# Fitting an antibody to the helical surface of FliS

How does an antibody grip a surface that mixes greasy side chains with arginines, amides and a histidine? Nonpolar groups favor burial, while polar groups need partners to replace the water they lose. That is the problem posed by this site on FliS, a flagellar secretion chaperone from Psychromonas.

Target sequence: MRRSLQQYKNSSMNNIEQADPHTLVSLIMQHIQGNLAGAKGAIERKEIENRNTMLTRVIGLIGELQNSLDMEKGGEISTNLYDLYAYMIRRVNQATRHNDAEPLTEVLKLITEIKSGWDGIPLDIRQQYNR

Starting antibody Fv: VH: EVQLQQSGPELVKPGASVKISCKASGYTFRDHVMNWVKQSPEKSLEWIGEMDPFTGIATYNQNFKAKATLTVDQSSSTAYMQLKSLTSEDSAVYYCARPMSYFYNIINLGFDVWGTGTTVTVSS VL: DIQMTQSPASLSASVGATVTITCRTSENINGYLAWYQQRQGKSPQLLVYAASNLADGVPSRFSGSGSGTQYSLKINSLQSEDVARYYCQHTANTPWTFGGGTQLEIK

The predicted pose of the binder on its target:
């Protein structure tokens, strides 16, 4: 019930600032998925400004995921995810430069797989690490 | 300062190949795609293609797919363009060029740094 | 491919004059347009990006404008060092295409 008292008029995103770290990461991944899907449509319709806006958001959000990795304590898993996020950023950039939806389809698959694994962490484990 | 230093002029016979180099300095080589541009004797400019030094992936203008091969040597911060099966139509000045933004600023705003140019003359 | 139609092909004007070079595109490029100056025997240099932003070190007598499919480069108070060939280029997506160029001379 954190800060919900100040948000009584606002839309469905009112509680994002209050979410636990696991939920925040899941929401970032959801936003990546939505902007990738929107950008594929913008590419097909040749909507240059919408494409650029949505894909700039995607790169920023992937960068947030990349910056959230604990490289000291995460070992090889954190290093592999860091490199995968870097690859995804390059592919999003290629889609933008070439107005090409195929790299976005690949990135959407990758982020969806990552999110599936992230969301599958049991709640009791999440609360143990949040404490 | 950011610089793109190209190899010197080439005088070659029809049917031969040339390889042009573009040595980058003053910036992180992998952060910018390297572009190549042809300037004909009539002064028209035509984009040849790009090479992403991070991925090693090249993308070509359809008109140059059979003519040009783009490569990089990451360790020396050098981009290369090979032109094959040369004809008189390939006589031109060739430039490498760096886009203004690349990594976290994905919107291309133009080429802010151009190479010194390499004149290729194909003798008849 | 986005086609670029640049005019005029050549232009002659006196020192101190104001000149305008235009660039028309075959489709809306949403202001993603650059202008280059190429002096005789030199590489092109970026003058303007995103239609209206001056590159670093470019004198304020240069200005870019336009939107949609029509763009212009204006040179106020023309100087003798402005003798060059000028090109527009769209930056929306590959292939990056250039206008045919404008040769500027001093009368």
């Amino acid at each position: 019930m954190r800060r919900s008292l100040q948000q009584y008029k606002n839309s469905s995103m009112n509680n994002i600032e209050q979410a636990d770290p696991h939920t925040l990461v899941s929401l970032i991944m959801q936003h990546i998925q939505g902007n990738l899907a929107g950008a594929k449509g913008a590419i097909e319709r040749k909507e240059i400004e919408n494409r650029n806006t949505m894909l700039t958001r995607v790169i920023g959000l992937i960068g947030e995921l990349q910056n959230s990795l604990d490289m000291e304590k995460g070992g090889e898993i954190s290093t592999n995810l860091y490199d995968l996020y870097a690859y995804m950023i390059r592919r999003v950039n290629q889609a933008t430069r070439h107005n090409d939806a195929e790299p976005l389809t690949e990135v959407l698959k990758l982020i969806t797989e990552i999110k599936s694994g992230w969301d599958g962490i049991p709640l009791d484990i999440r609360q143990q690490y949040n404490r | 300062e950011v610089q793109l230093q190209q190899s010197g002029p080439e005088l070659v016979k029809p049917g031969a190949s040339v390889k042009i180099s573009c040595k980058a300095s003053g910036y992180t080589f992998r952060d910018h795609v390297m572009n190549w541009v042809k300037q004909s004797p009539e002064k028209s400019l035509e984009w040849i293609g790009e090479m992403d030094p991070f991925t090693g992936i090249a993308t070509y203008n359809q008109n140059f797919k059979a003519k040009a091969t783009l490569t990089v040597d990451q360790s020396s911060s050098t981009a290369y363009m090979q032109l094959k099966s040369l004809t008189s139509e390939d006589s031109a000045v060739y430039y490498c060029a760096r886009p203004m933004s690349y990594f976290y600023n994905i919107i291309n705003l133009g080429f802010d740094v151009w190479g010194t140019g390499t004149t290729v003359t194909v003798s008849s | 491919d986005i086609q670029m139609t640049q005019s005029p092909a050549s232009l002659s004007a006196s020192v101190g004059a104001t000149v305008t070079i235009t660039c028309r595109t075959s489709e809306n490029i949403n202001g993603y347009l650059a202008w280059y100056q190429q002096r005789q025997g030199k590489s092109p240099q970026l003058l303007v990006y995103a239609a209206s932003n001056l590159a670093d070190g470019v004198p304020s007598r240069f200005s870019g404008s336009g939107s949609g499919t029509q763009y212009s480069l204006k040179i106020n108070s023309l100087q003798s060092e402005d003798v060059a060939r000028y090109y527009c280029q769209h930056t929306a997506n590959t292939p990056w295409t250039f206008g045919g160029g404008t040769q500027l001379e001093i009368k």

Numbering runs sequentially along each chain. All structures and binding outcomes here are computed predictions, with no measurements behind them.

## Trial 1: light-chain A92L

Problem. In CDR-L3, A92 rests against target I48, and its backbone hydrogen-bonds to target R51. Would you keep A92L or drop it?

Solution. Drop it; predicted binding suffers badly. No reliable binding arrangement emerges, perhaps because leucine needs more room than this spot offers.

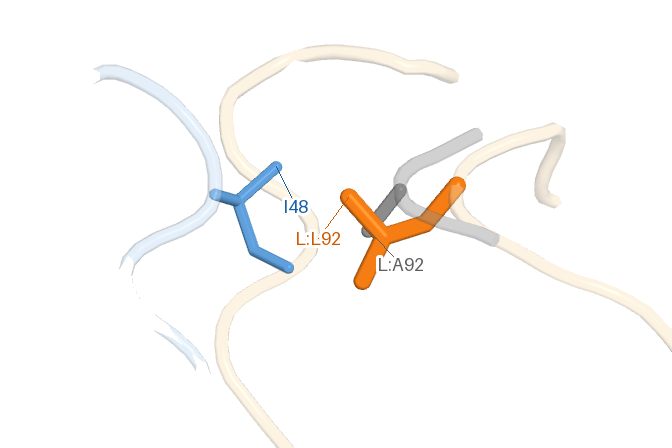
Light-chain A92L beside target I48, with the old side chain gray, the new one orange and the target blue. Here and below, any dashes link polar atoms that lie close in one sampled model; the discussion ignores those that don't recur across predictions.

## Trial 2: light-chain I29V

Problem. I29, in CDR-L1, grazes target I48. Tell me whether I29V affects binding.

Solution. It seems to: predicted binding weakens. Valine makes no steady target contact, and the missing carbon may also leave the loop less supported.

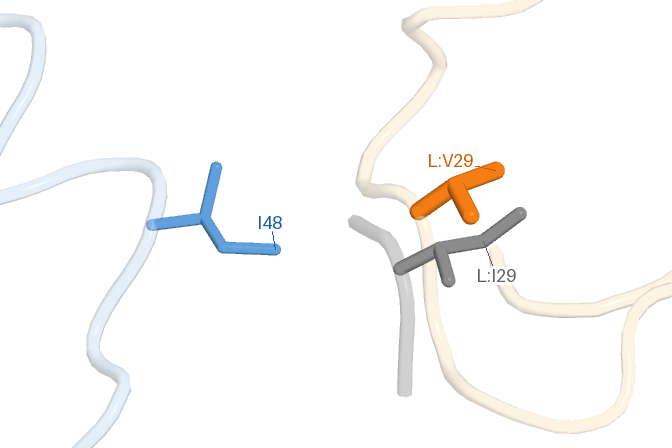
Light-chain I29V near target I48.

## Trial 3: heavy-chain R30T and Y102R

Problem. R30, in CDR-H1, sits near the like-charged target R90, while Y102, in CDR-H3, brushes target N93. Do R30T and Y102R together reduce affinity?

Solution. Yes, predicted affinity falls sharply, and the complex cannot be modelled reliably. The new arginine may be unwelcome near the target's own, but neither substitution is tested alone.

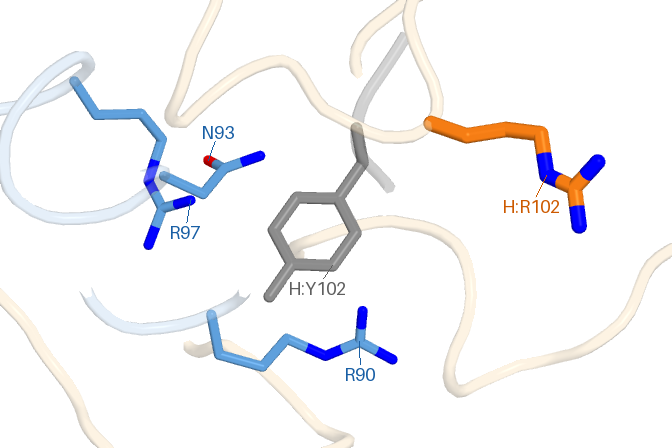
Heavy-chain Y102R, overlaid on the earlier pose, with target R90, N93 and R97.

## Trial 4: light-chain N53K

Problem. N53, in CDR-L2, has no steady contact with the target. N53K: keep or toss?

Solution. Keep; predicted binding improves, making this the best design so far. Lysine also lacks a steady contact, so the contacts leave the gain unexplained.

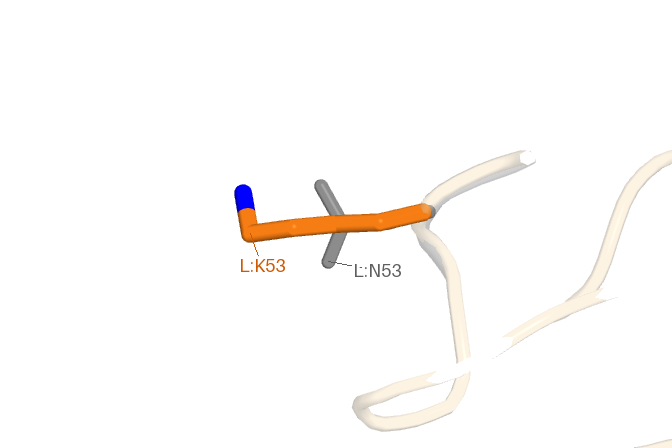
Light-chain N53K, with no target residue close enough to draw.

## Trial 5: heavy-chain T55I and F103T

Problem. T55, in CDR-H2, skims target R90. F103, in CDR-H3, lies against target A86, I89 and R90, with a backbone hydrogen bond to target N93. I need a binder at least as good as the best design so far. Does T55I with F103T clear that bar?

Solution. Yes, it is predicted to surpass it, and both substitutions carry forward. I55 nestles against target Y87, R90 and Q94. T103 hydrogen-bonds to target R90 and retains the backbone bond, though heavy-chain R30 loses its backbone bond to that arginine. Better packing, the new polar bond or both could be responsible.

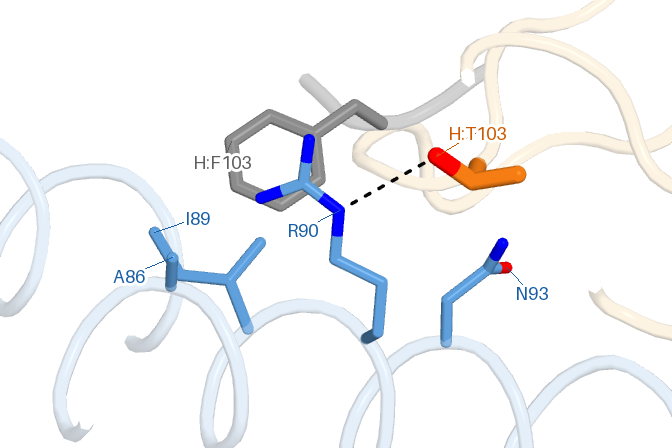
Heavy-chain F103T with target A86, I89, R90 and N93.

## Trial 6: heavy-chain D52G and light-chain Y32E

Problem. Heavy-chain D52 lightly touches target R90, Q94 and R97. Light-chain Y32 covers target I48 and E49 and hydrogen-bonds to target E49 and N52. Could D52G with Y32E give a tighter hold?

Solution. No, the predicted hold is far looser, with no dependable pose. Glutamate may repel target E49, and glycine removes a negative charge near arginines; their effects cannot be separated.

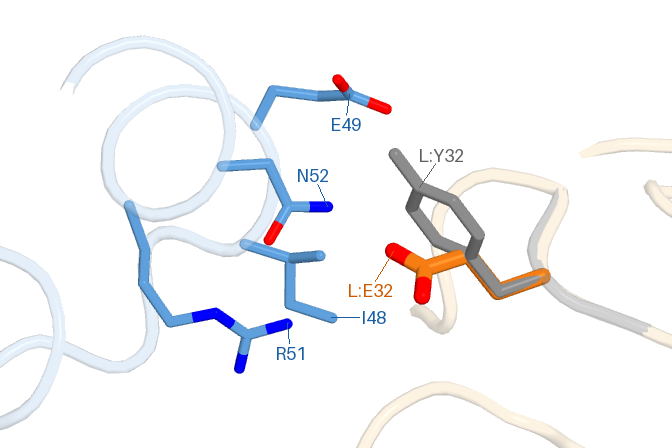
Light-chain Y32E, overlaid on the earlier pose, with target I48, E49, R51 and N52.

## Trial 7: heavy-chain F54Y and I55S

Problem. In CDR-H2, F54 leans on target A86 and R90, and I55 on target Y87, R90 and Q94. Would you keep or drop F54Y with I55S?

Solution. Drop the pair; predicted binding suffers greatly. Y54 retains only target R90, S55 has no lasting contact, and heavy-chain E50 lets go of target H98. Lost nonpolar packing is a plausible cause, though either substitution could be responsible.

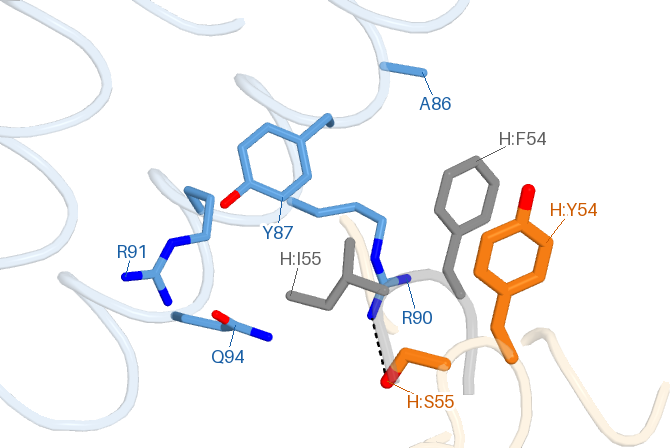
Heavy-chain F54Y and I55S with target A86, Y87, R90, R91 and Q94.

## Trial 8: light-chain T94S

Problem. T94, in CDR-L3, forms a backbone-to-backbone hydrogen bond with target R97, and both touches and hydrogen-bonds to target H98. Tell me whether T94S affects binding.

Solution. It seems to: predicted binding improves, and S94 joins the best design so far. The contacts are unchanged and do not explain why. Shedding the methyl group might ease the fit while preserving the hydroxyl.

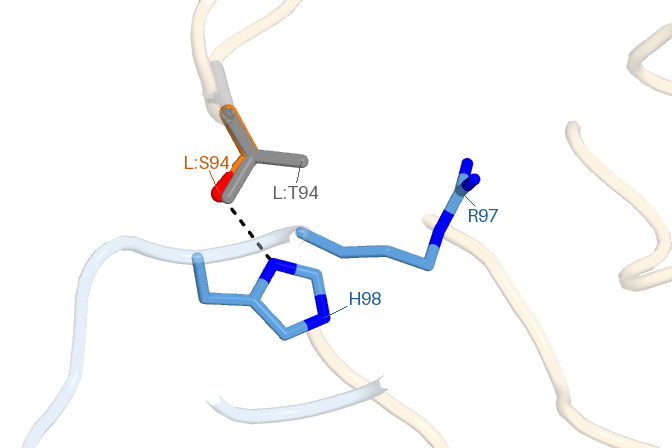
Light-chain T94S with target R97 and H98.

## Trial 9: heavy-chain F54N

Problem. The ring of F54 spans target A86 and R90. Does F54N reduce affinity?

Solution. Yes, predicted affinity drops steeply. Asparagine reaches only target R90, and heavy-chain T103 loses its hydrogen bond there, although heavy-chain D52 gains a salt bridge. A small amide probably cannot replace the ring's broad nonpolar face.

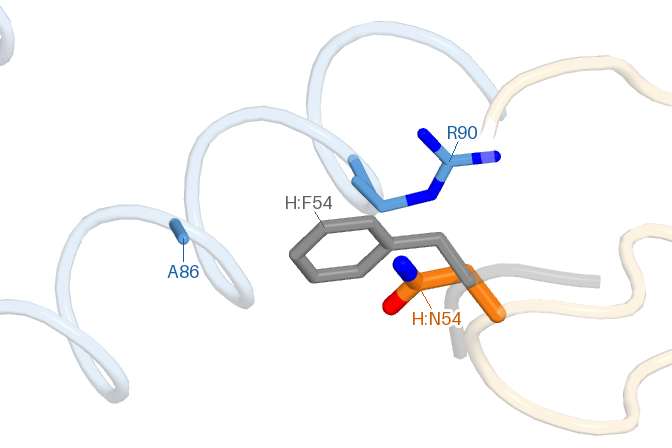
Heavy-chain F54N with target A86 and R90.

## Trial 10: heavy-chain T59V

Problem. T59, in CDR-H2, sits against target H98 and hydrogen-bonds to it. T59V: keep or toss?

Solution. Toss; predicted binding is much worse. Valine keeps the touch but loses the bond. Since the two side chains have similar shapes, the hydroxyl probably matters.

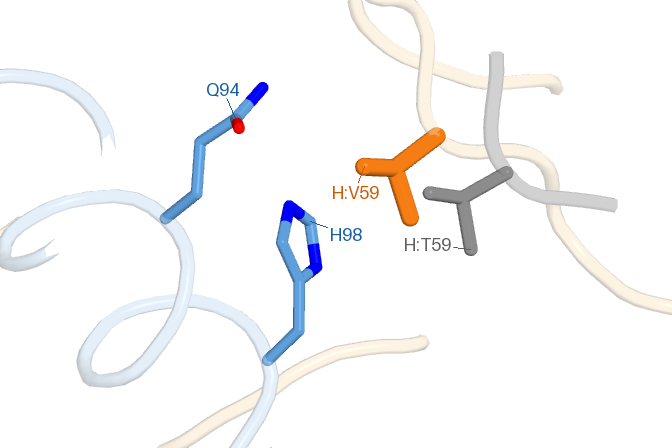
Heavy-chain T59V with target Q94 and H98.

## Trial 11: light-chain N93F

Problem. N93, in CDR-L3, lies against target H98 and N99. Does N93F at least match the best design so far?

Solution. No, it is predicted to fall short. Phenylalanine meets target K46, I48 and N99 but leaves H98. Heavy-chain V33, I55 and T103 also lose contacts, suggesting that the ring shifts the wider interface.

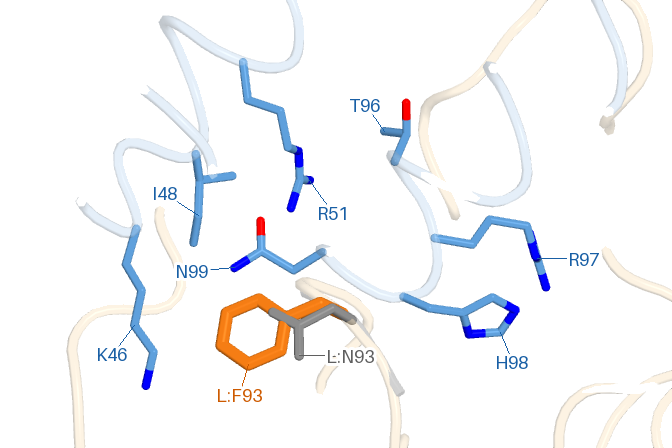
Light-chain N93F with target K46, I48, R51, T96, R97, H98 and N99.

## Trial 12: heavy-chain P99L

Problem. P99, at the base of CDR-H3, just reaches target R97. Could P99L tighten the hold?

Solution. No, the predicted hold is looser. Leucine's contact is equally faint, while heavy-chain T103 and Y104 lose their contacts with target R90. Proline's rigid backbone may help position the loop.

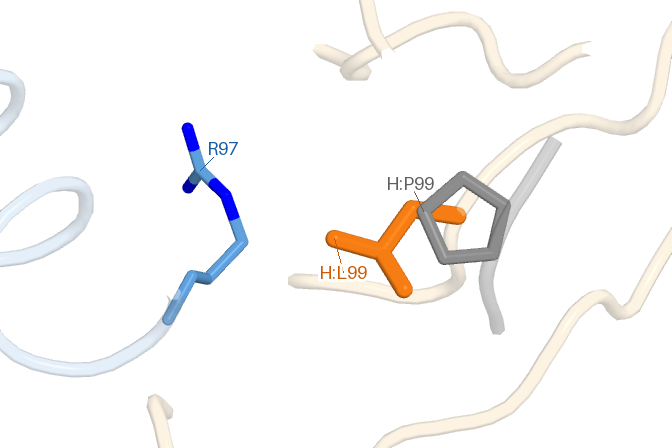
Heavy-chain P99L near target R97.

## Trial 13: heavy-chain F54L and T59V

Problem. F54 contacts target A86 and R90, and T59 hydrogen-bonds to target H98. Would you keep or drop F54L with T59V?

Solution. Drop the pair; predicted binding suffers. L54 misses target A86, and V59 again lacks the hydrogen bond. Yet the decline is milder than with T59V alone, which the contacts do not explain, so leucine itself cannot be assumed harmful.

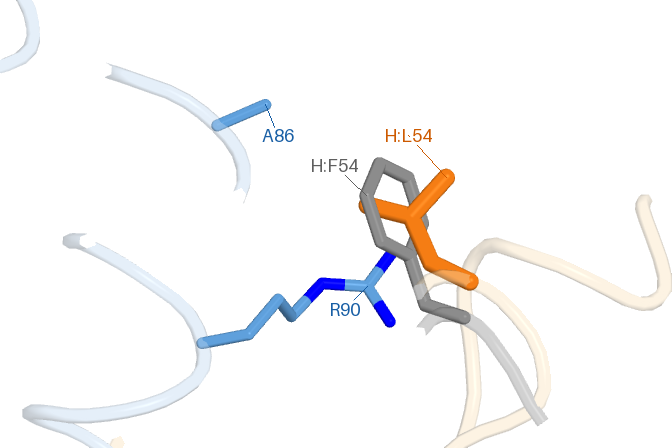
Heavy-chain F54L with target A86 and R90.

## Trial 14: light-chain A92Y

Problem. The backbone of A92 hydrogen-bonds to target R51. Tell me whether A92Y affects binding.

Solution. It seems to: predicted binding weakens greatly. Tyrosine presses against target I48, but the backbone bond disappears, and heavy-chain F54 slips off target A86. Together with A92L, this suggests that the position suits a small side chain.

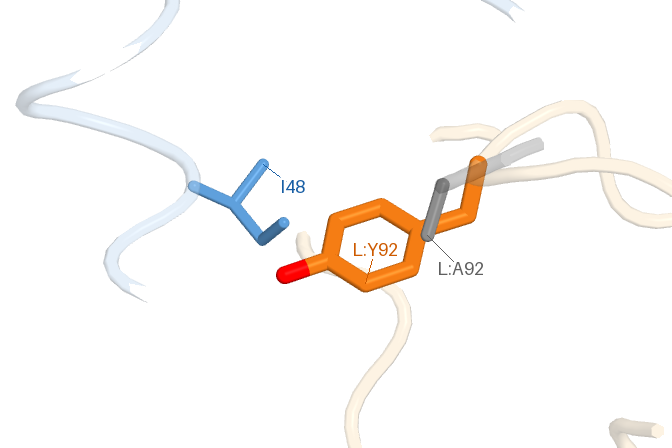
Light-chain A92Y beside target I48.

## Trial 15: heavy-chain N35W

Problem. N35, in CDR-H1, has only a glancing contact with target R97. Does N35W reduce affinity?

Solution. No, predicted affinity stays about the same, and N35 is retained. Light-chain N93 gains a hydrogen bond to target R51, but the tryptophan merely grazes target R97, so its bulk apparently adds little.

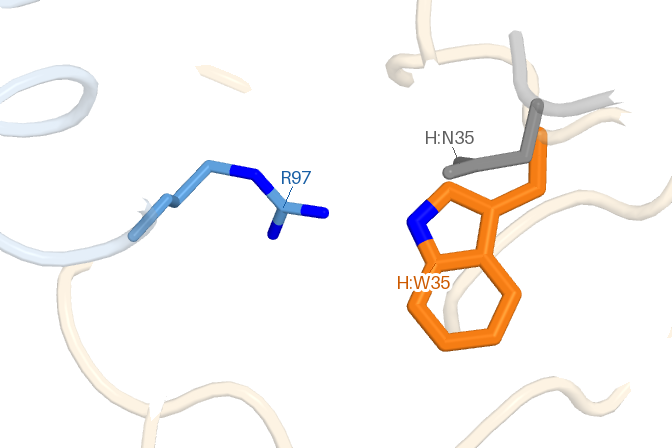
Heavy-chain N35W near target R97.

## Trial 16: heavy-chain T103I

Problem. T103 hydrogen-bonds to target R90. T103I: keep or toss?

Solution. Toss; predicted binding worsens. Isoleucine makes no steady target contact, and neighboring heavy-chain Y104 also leaves target R90. The hydroxyl probably helps anchor this part of the loop.

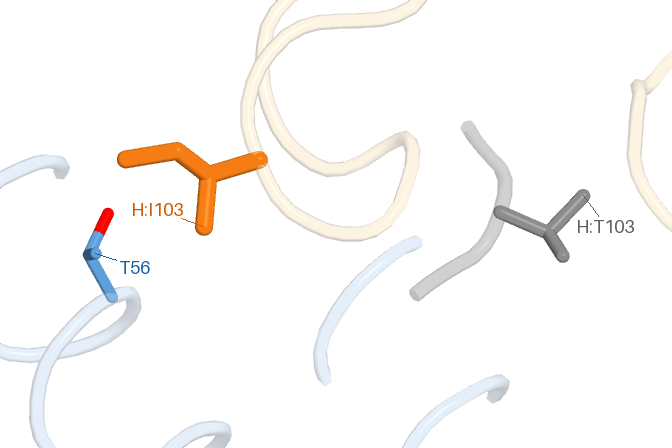
Heavy-chain T103I, with the earlier binder overlaid on the new pose and target T56 drawn.

## What the predictions favor

The best design overall comes from trial 8 and carries heavy-chain T55I and F103T with light-chain N53K and T94S. Its interface is modelled confidently, and it is predicted to bind far better than the starting antibody.

Final sequence: VH: EVQLQQSGPELVKPGASVKISCKASGYTFRDHVMNWVKQSPEKSLEWIGEMDPFIGIATYNQNFKAKATLTVDQSSSTAYMQLKSLTSEDSAVYYCARPMSYTYNIINLGFDVWGTGTTVTVSS VL: DIQMTQSPASLSASVGATVTITCRTSENINGYLAWYQQRQGKSPQLLVYAASKLADGVPSRFSGSGSGTQYSLKINSLQSEDVARYYCQHTANSPWTFGGGTQLEIK

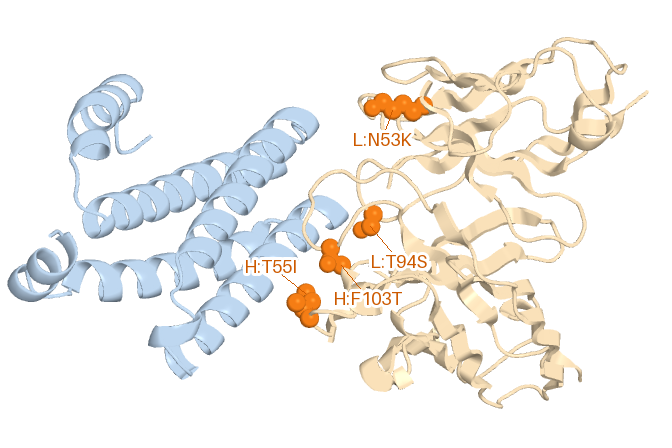
The whole final complex, with the target pale blue, the binder pale orange and side chains that differ from the start as orange spheres.

Around target R90, the predictions favor nonpolar packing beside a small polar partner: a phenylalanine ring at heavy-chain 54, threonine at 103 and isoleucine at 55, though that isoleucine is never tested alone. At target H98, they favor small hydroxyl-bearing residues, heavy-chain T59 and light-chain S94. Light-chain K53 is favored for reasons the contacts do not reveal.

Other modelled supports are never changed individually. Heavy-chain E50 forms a salt bridge with target R97, which heavy-chain V33 and light-chain W96 also contact. Heavy-chain I106 covers target L55 and I59, and light-chain Y32 hydrogen-bonds to target E49 and N52.

The predictions argue against bulk at light-chain 92 and 93, shortening light-chain I29, swapping heavy-chain P99 for leucine, making heavy-chain 54 small and polar, and trading the hydroxyls at heavy-chain 59 and 103 for hydrocarbon.